# A nanobody against CcmA, one substitution at a time

The nanobody covers a patch of CcmA, the ATP-binding protein of a heme exporter, where an exposed loop runs beside helices bearing aromatic and positively charged side chains. All structures here are computed, and every effect on binding is a judgment from a prediction of the interface, with nothing measured.

Target sequence: MSITGTLKQVKHEDRIHTEADATNPTILVHHLSKAFGTLFALKNVNLKIHRGEFLAIFGPNGAGKTTLIRILATLTRPTSGEIFINGYSLNSDSEKIRRQIGVIAHQTYLYDELTAEENLRFYGKMYDVKDLNAKIARIIAEVGLGLRRRDRVRTFSRGMQQRLSIARAMIHDPSILLLDEPYTGLDQHASEMLTEWLKELKSKDRTILMVTHDLDRGIDLADRVAIIHQGKLVFEEERSNIEAKTFREKYYHFVS

Starting nanobody: EVQLVESGGGLVQPGGSLRLSCAASGRIDNVLNMGWYRQAPGKGRELVAGIDTGTGLTGYADSVKGRFTISRDNAKNTLYLQMNSLRPEDTAVYYCAFKIYHREGGYSYQKNYWGQGTLVTVSS

Computed backbone of the complex, before any changes:
Amino acid sequence: MSITGTLKQVKHEDRIHTEADATNPTILVHHLSKAFGTLFALKNVNLKIHRGEFLAIFGPNGAGKTTLIRILATLTRPTSGEIFINGYSLNSDSEKIRRQIGVIAHQTYLYDELTAEENLRFYGKMYDVKDLNAKIARIIAEVGLGLRRRDRVRTFSRGMQQRLSIARAMIHDPSILLLDEPYTGLDQHASEMLTEWLKELKSKDRTILMVTHDLDRGIDLADRVAIIHQGKLVFEEERSNIEAKTFREKYYHFVS
Amino acid sequence: EVQLVESGGGLVQPGGSLRLSCAASGRIDNVLNMGWYRQAPGKGRELVAGIDTGTGLTGYADSVKGRFTISRDNAKNTLYLQMNSLRPEDTAVYYCAFKIYHREGGYSYQKNYWGQGTLVTVSS
Repeated sequence: MSITGTLKQVKHEDRIHTEADATNPTILVHHLSKAFGTLFALKNVNLKIHRGEFLAIFGPNGAGKTTLIRILATLTRPTSGEIFINGYSLNSDSEKIRRQIGVIAHQTYLYDELTAEENLRFYGKMYDVKDLNAKIARIIAEVGLGLRRRDRVRTFSRGMQQRLSIARAMIHDPSILLLDEPYTGLDQHASEMLTEWLKELKSKDRTILMVTHDLDRGIDLADRVAIIHQGKLVFEEERSNIEAKTFREKYYHFVS
Repeated sequence: EVQLVESGGGLVQPGGSLRLSCAASGRIDNVLNMGWYRQAPGKGRELVAGIDTGTGLTGYADSVKGRFTISRDNAKNTLYLQMNSLRPEDTAVYYCAFKIYHREGGYSYQKNYWGQGTLVTVSS
């Protein structure tokens, strides 16, 4: 089935979000390319992610993973192609898209001179979050930082910063989570906590895309998996059709 | 080495406008966030406006929302603060700050860089 015809048709239509249209993907990427000068970081990527899905995309560093996340988060414009998120076009509706997205990465975007509480208040105000004081108290406790809420982020360990980054990404209850190598820099305890949090987070109302080189955690968490190599999606399959014991060999076949 | 240089401060009447600039130079590999802080005499340093590059959103302290606008020019690595409807309580030294991610070989780190400050005086 050609995605090109569907995307052009959706691009020219007055879009209305309906909850009854389960065949419309939450994230639709059609012929996406991205160049930086003469180097193509993404080369004709086609991808669909449905409501409530957890998709893991694996690939080596430099394969295009972060570029894909940044484009979906509306931080970088594609060179060509079309992207729709909940029916909104990335080209014309980026403000509406940003409000639906939470981004978690190993780089922390926190203000180091602010306390944990001050960071969450600053971001909560950016999103016009209602009942913000109560929500800050609840989410700080949920990520295990209640006793440290008045401490400046500059004093936090890497694991504490990641927990606060999760709280920041969730302060506005995004329907879409984009995870860019979220385990990088975490010790085993912090990694286990993130994994358990992600397992608990799954719902029909929240869609998750994780890009990572961590095959085991991705296979453990995802509903579908894909492999990106040299800017191209080279493999895509339902998790239920994959044997975890042999997936590493398959991965290396596609990226070698 | 990363350097931040603020400019655009000065003396202005209440209700007036100023535009602050912060020119960044040096190794600016990956800016994670940016902000304008101010410090009035005898007070702590306050974040008045920020840009989060991970979300693309801007934010403002309640005391300046609607009057100040933060913006950037990535081609020139310059951060701006447009300050309109200035009030005597806006009198402060204004500092820009960038949080930058560095990768050197197999080692990476994040560091905050600050400018030297520019004085804004709003005098009736």

Numbering is sequential along each chain, with no antibody numbering scheme. Each variant is compared with the reference, the best design up to that point.

## 1. L32R

What happens when arginine replaces leucine in CDR1?

Result: L32R leaves predicted binding about the same. Both side chains rest against target Q107 and Y109. Arginine adds a hydrogen bond to Y109 but brings its charge near target R70, and hydrogen bonds shift elsewhere. Gains and costs may cancel, and leucine stays.

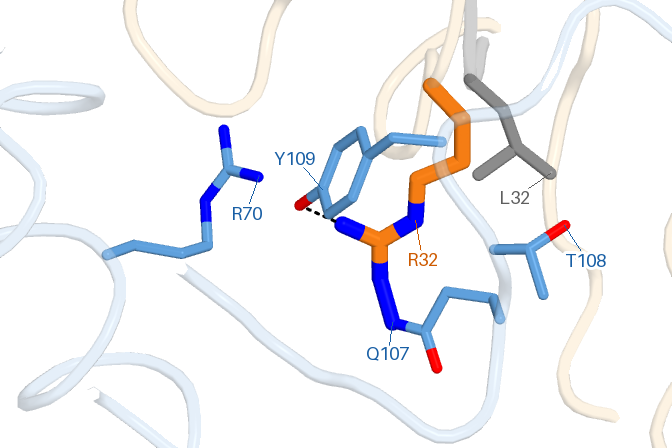
L32R with target R70, Q107, T108 and Y109; in all close-ups the old side chain is gray, the new one orange and the target's residues blue. These views use one predicted model apiece and draw its polar contacts as dashes; the text counts only contacts that most of the models share.

## 2. G59D

How does aspartate fare in place of this CDR2 glycine?

Result: With G59D, the modelled interface deteriorates sharply. Glycine only grazes target F122 and M126. Aspartate presses against both and forms a salt bridge with target K125, while binder K99 loses a hydrogen bond to the target's T108 backbone. Crowding a charged group against hydrophobic residues probably costs more than the salt bridge returns.

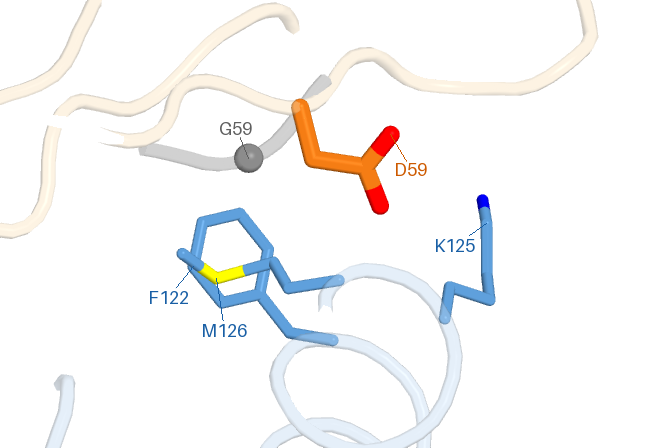
G59D with target F122, K125 and M126.

## 3. T53W

What does a large aromatic residue do at CDR2 position 53?

Result: T53W makes little difference to predicted binding. Threonine has only glancing contact with target L75 and Y109, and tryptophan finds no consistent partner. Its bulk apparently goes unused, so threonine remains.

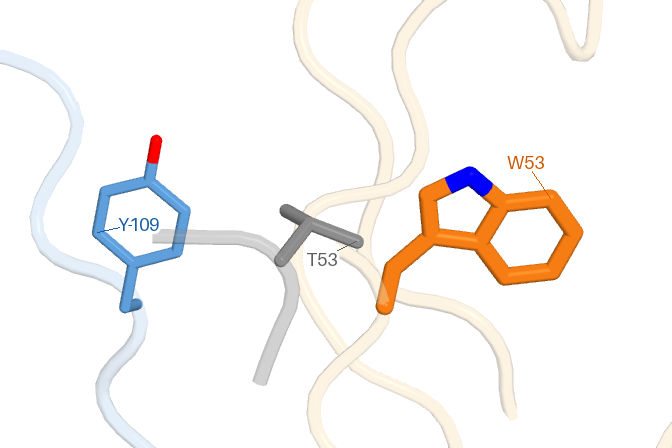
T53W with target Y109.

## 4. L32V

What follows from shortening the CDR1 leucine to valine?

Result: L32V is predicted to bind about as well as the reference. Valine still meets target Q107 and Y109. A few contacts disappear elsewhere, including the salt bridge from binder D52 to target R168, and the contacts do not explain why this costs so little. Leucine is kept.

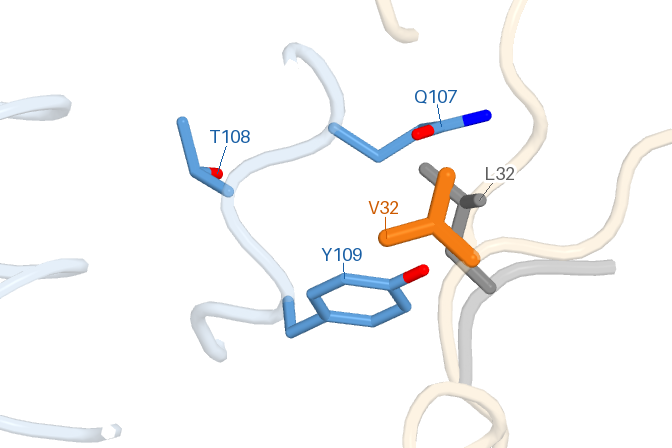
L32V with target Q107, T108 and Y109.

## 5. N112K

How does lysine compare with asparagine in CDR3?

Result: The N112K variant is predicted to bind worse. The binder's asparagine hydrogen-bonds to target D112, which happens to share its number. Lysine gives up that bond for a salt bridge with target E113. A long, flexible side chain may be a poor substitute for a short one that meets the aspartate directly.

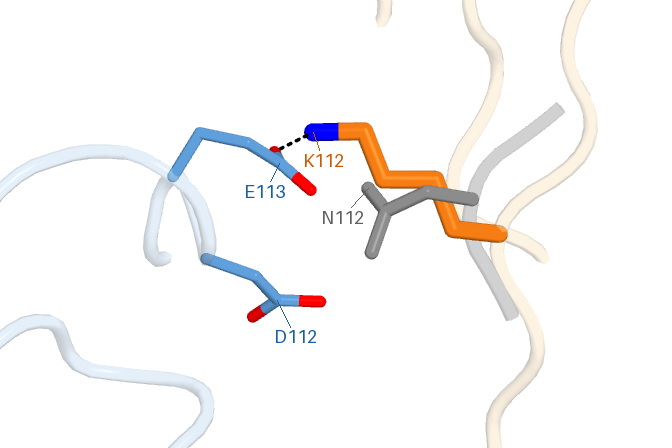
N112K with target D112 and E113.

## 6. N112T

And what about threonine at the same position?

Result: The modelled interface improves with N112T. Threonine keeps the hydrogen bond to target D112, and binder D52 gains contact with target Y109. A compact, branched side chain may hold the bond with less freedom to move, though the contacts do not establish this. The variant becomes the reference.

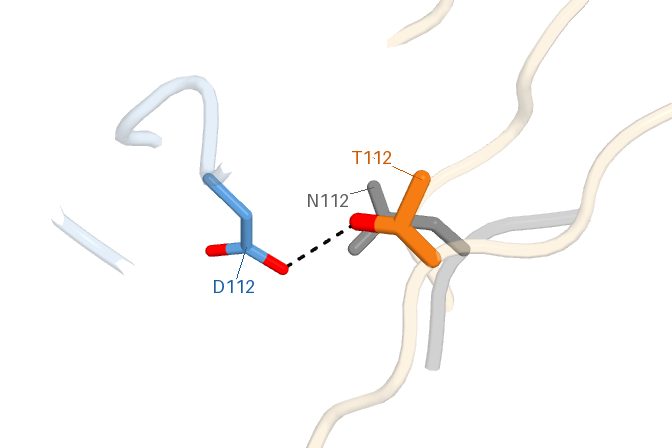
N112T with target D112.

## 7. N33I

What changes when a CDR1 asparagine becomes isoleucine?

Result: Predicted binding holds roughly steady with N33I. Asparagine hydrogen-bonds to the backbone of target Y109 and L110 and leans on Y111. Isoleucine cannot make those bonds but nestles against all three residues, while binder I51 loses its backbone hydrogen bond to Y111. Hydrophobic contact seems to offset the polar losses. Asparagine stays.

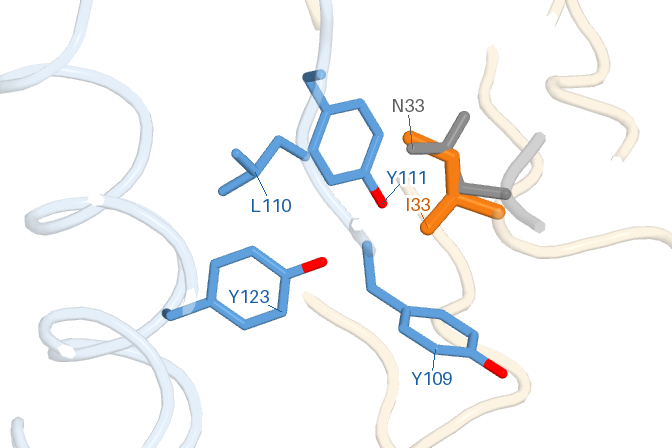
N33I with target Y109, L110, Y111 and Y123.

## 8. N33R

How does arginine behave in that spot?

Result: N33R is predicted to bind much worse. Arginine keeps the bond to the target's L110 backbone and touches L110 and Y111, but loses the bond to Y109. The backbones of binder M34 and I51 both lose their hydrogen bonds to target Y111. The long, charged side chain probably disturbs the close fit around that tyrosine more than isoleucine does.

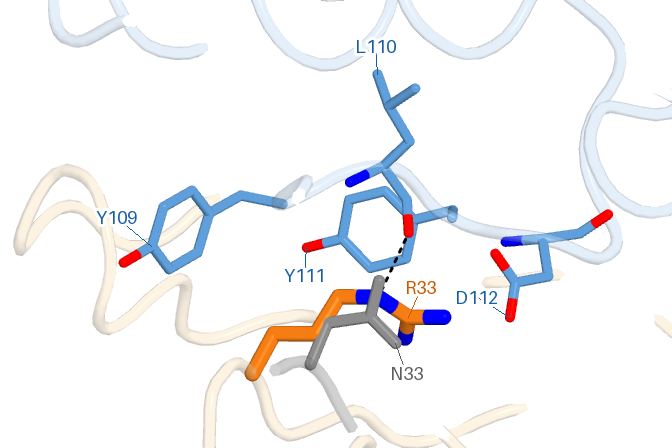
N33R with target Y109, L110, Y111 and D112.

## 9. G50D

What is the effect of aspartate at CDR2 position 50?

Result: G50D makes the modelled interface deteriorate severely. Glycine lies just within reach of target Y111, F122 and M126. The variant cannot be placed reliably on the target, so its contacts are unknown. A plausible explanation is that this hydrophobic patch has no room for a charged side chain.

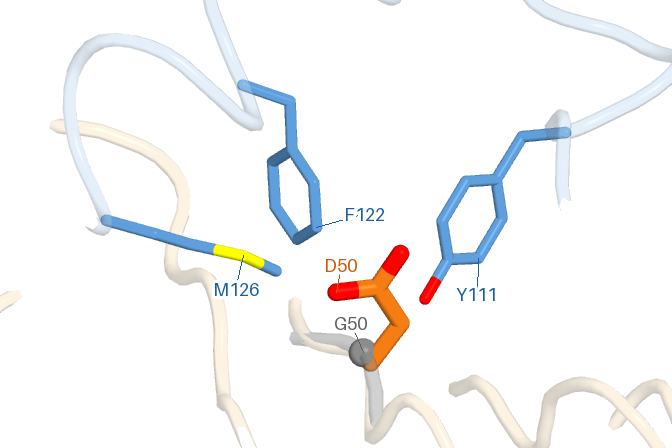
G50D, with the variant laid onto the earlier design's pose, beside target Y111, F122 and M126.

## 10. T112Q

How does glutamine compare with the threonine now in CDR3?

Result: T112Q is predicted to bind worse. The hydrogen bond to target D112 gives way to faint contact, and binder K99 no longer sits snugly against that aspartate. Binder D52 also loses its contact with target Y109 and its hydrogen bond to Y123, while gaining contact with M126. Like lysine, glutamine appears too long for this position, so threonine is retained.

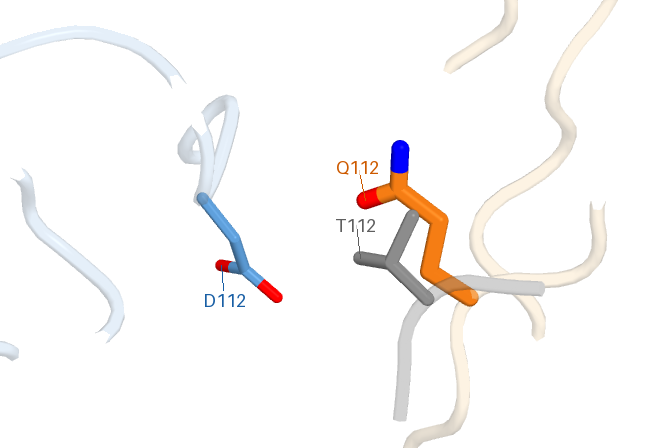
T112Q with target D112.

## 11. T55I

What comes of exchanging a CDR2 threonine for isoleucine?

Result: The T55I variant is predicted to bind better. Threonine merely brushes target L75, R98, Y127 and R168, whereas isoleucine settles against Y123 and Y127. Replacing a hydroxyl with a larger hydrocarbon group likely suits these aromatic rings. This becomes the reference, carrying N112T/T55I.

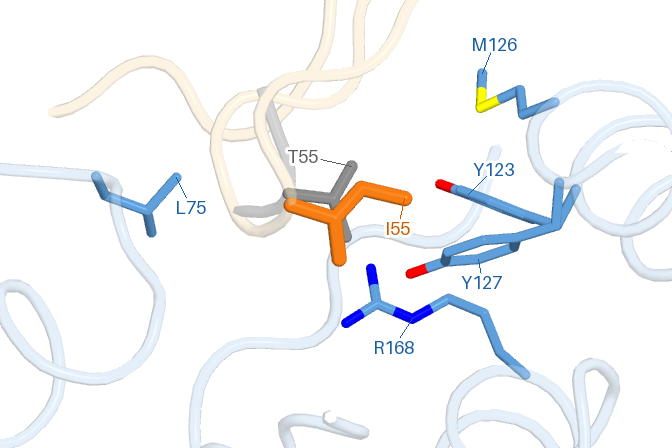
T55I with target L75, Y123, M126, Y127 and R168.

## 12. Y101F

What happens when a CDR3 tyrosine loses its hydroxyl?

Result: The modelled interface is essentially unchanged by Y101F. Both rings lie against target H106 and Q107, suggesting that the hydroxyl adds little in this reference. Tyrosine is kept.

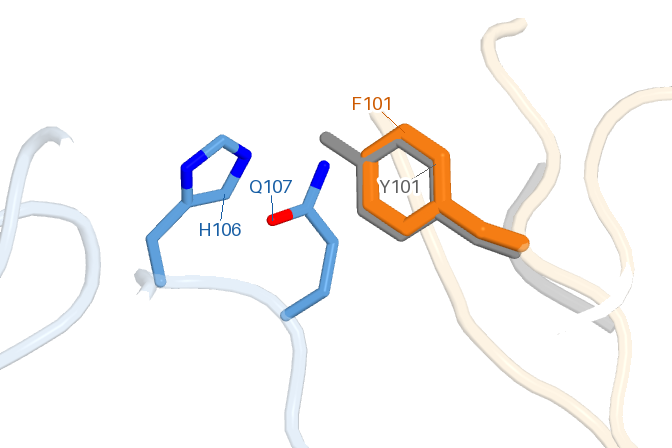
Y101F with target H106 and Q107.

## 13. N30Y

What does tyrosine do at CDR1 position 30?

Result: N30Y brings no clear change in predicted binding. Asparagine scarcely reaches target Q107, while tyrosine hydrogen-bonds to target R70 and Y109. Bonds at the edge of an interface may gain little over bonds to water. The substitution is not carried forward.

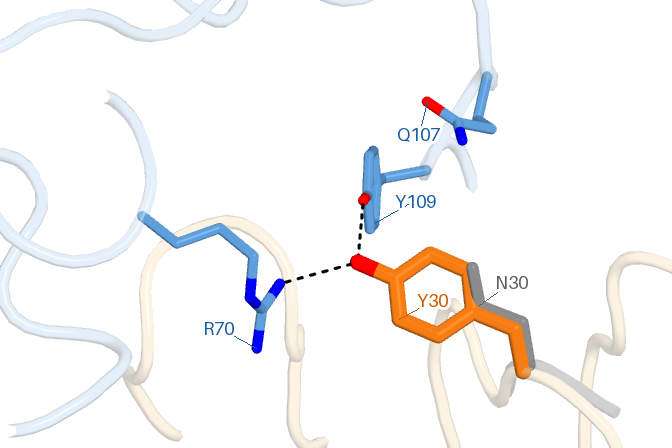
N30Y with target R70, Q107 and Y109.

## 14. G59V

How does valine fare at CDR2 position 59?

Result: Predicted binding is far worse with G59V. Valine makes fuller contact with target F122 and M126 than glycine does, and binder Y37 and L57 gain contacts too. However, binder M34 loses its backbone hydrogen bond to target Y111, and binder D52 loses contact with Y109. Since both aspartate and valine do badly here, lack of space is a likelier cause than charge alone.

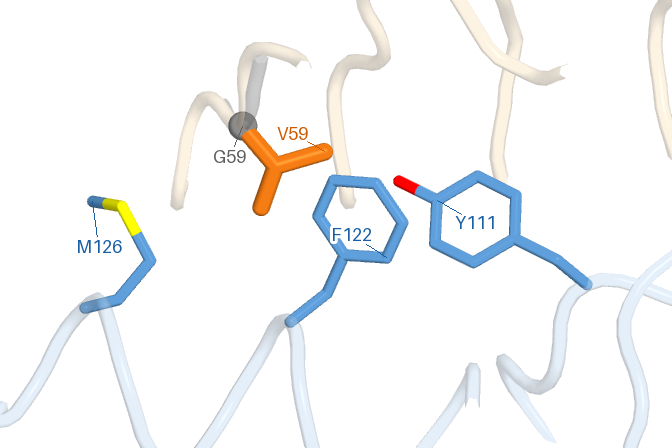
G59V with target Y111, F122 and M126.

## 15. D52E

What follows from lengthening a CDR2 aspartate by one carbon?

Result: The modelled interface deteriorates greatly with D52E. Aspartate touches target Y109 and Y123, hydrogen-bonds to Y123 and forms a salt bridge with R168. Glutamate keeps only the salt bridge, and binder I55 loses contact with Y123. The site seems to need the right reach as well as the right charge.

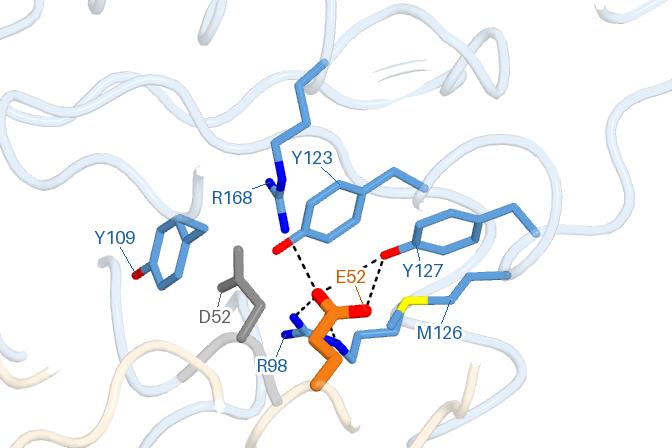
D52E with target R98, Y109, Y123, M126, Y127 and R168.

## The final design

The best design is N112T/T55I. It is predicted to bind far better than the starting nanobody, and its interface is modelled with confidence.

Final sequence: EVQLVESGGGLVQPGGSLRLSCAASGRIDNVLNMGWYRQAPGKGRELVAGIDTGIGLTGYADSVKGRFTISRDNAKNTLYLQMNSLRPEDTAVYYCAFKIYHREGGYSYQKTYWGQGTLVTVSS

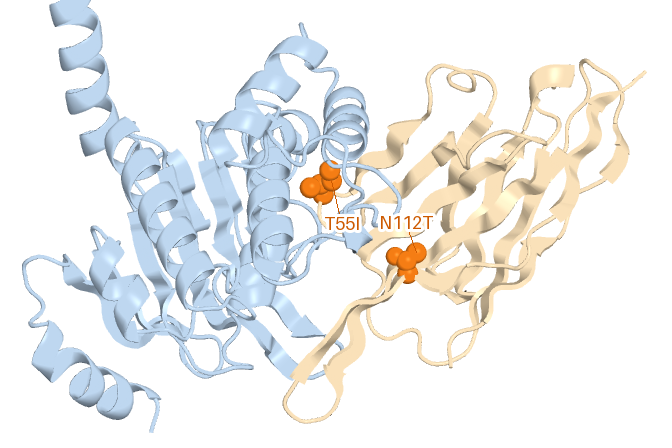
The whole final complex, with the target pale blue, the binder pale orange and the side chains that differ from the start as orange spheres.

## What does this target want from a binder?

The predictions favor a close fit to the target loop from H106 to L114. Binder N33 hydrogen-bonds to its backbone, the backbones of binder M34 and I51 hold Y111, and binder K99 forms a salt bridge with D112. At binder position 112, they favor a short hydrogen-bonding side chain, with threonine the best of those tried.

On the helices, they favor aspartate at binder position 52, meeting target Y123 and R168, and hydrophobic isoleucine at 55, against Y123 and Y127. Binder L47 and L57 cover neighboring hydrophobic surface, and binder D62 pairs with target K125.

Binder positions 30, 32, 53 and 101 tolerate the substitutions tried without predicted gain. The predictions argue against replacing the glycines at 50 and 59, placing arginine at 33, or lengthening the side chains at 52 and 112. An added contact or salt bridge is no guarantee of a better modelled interface when it disturbs the existing fit.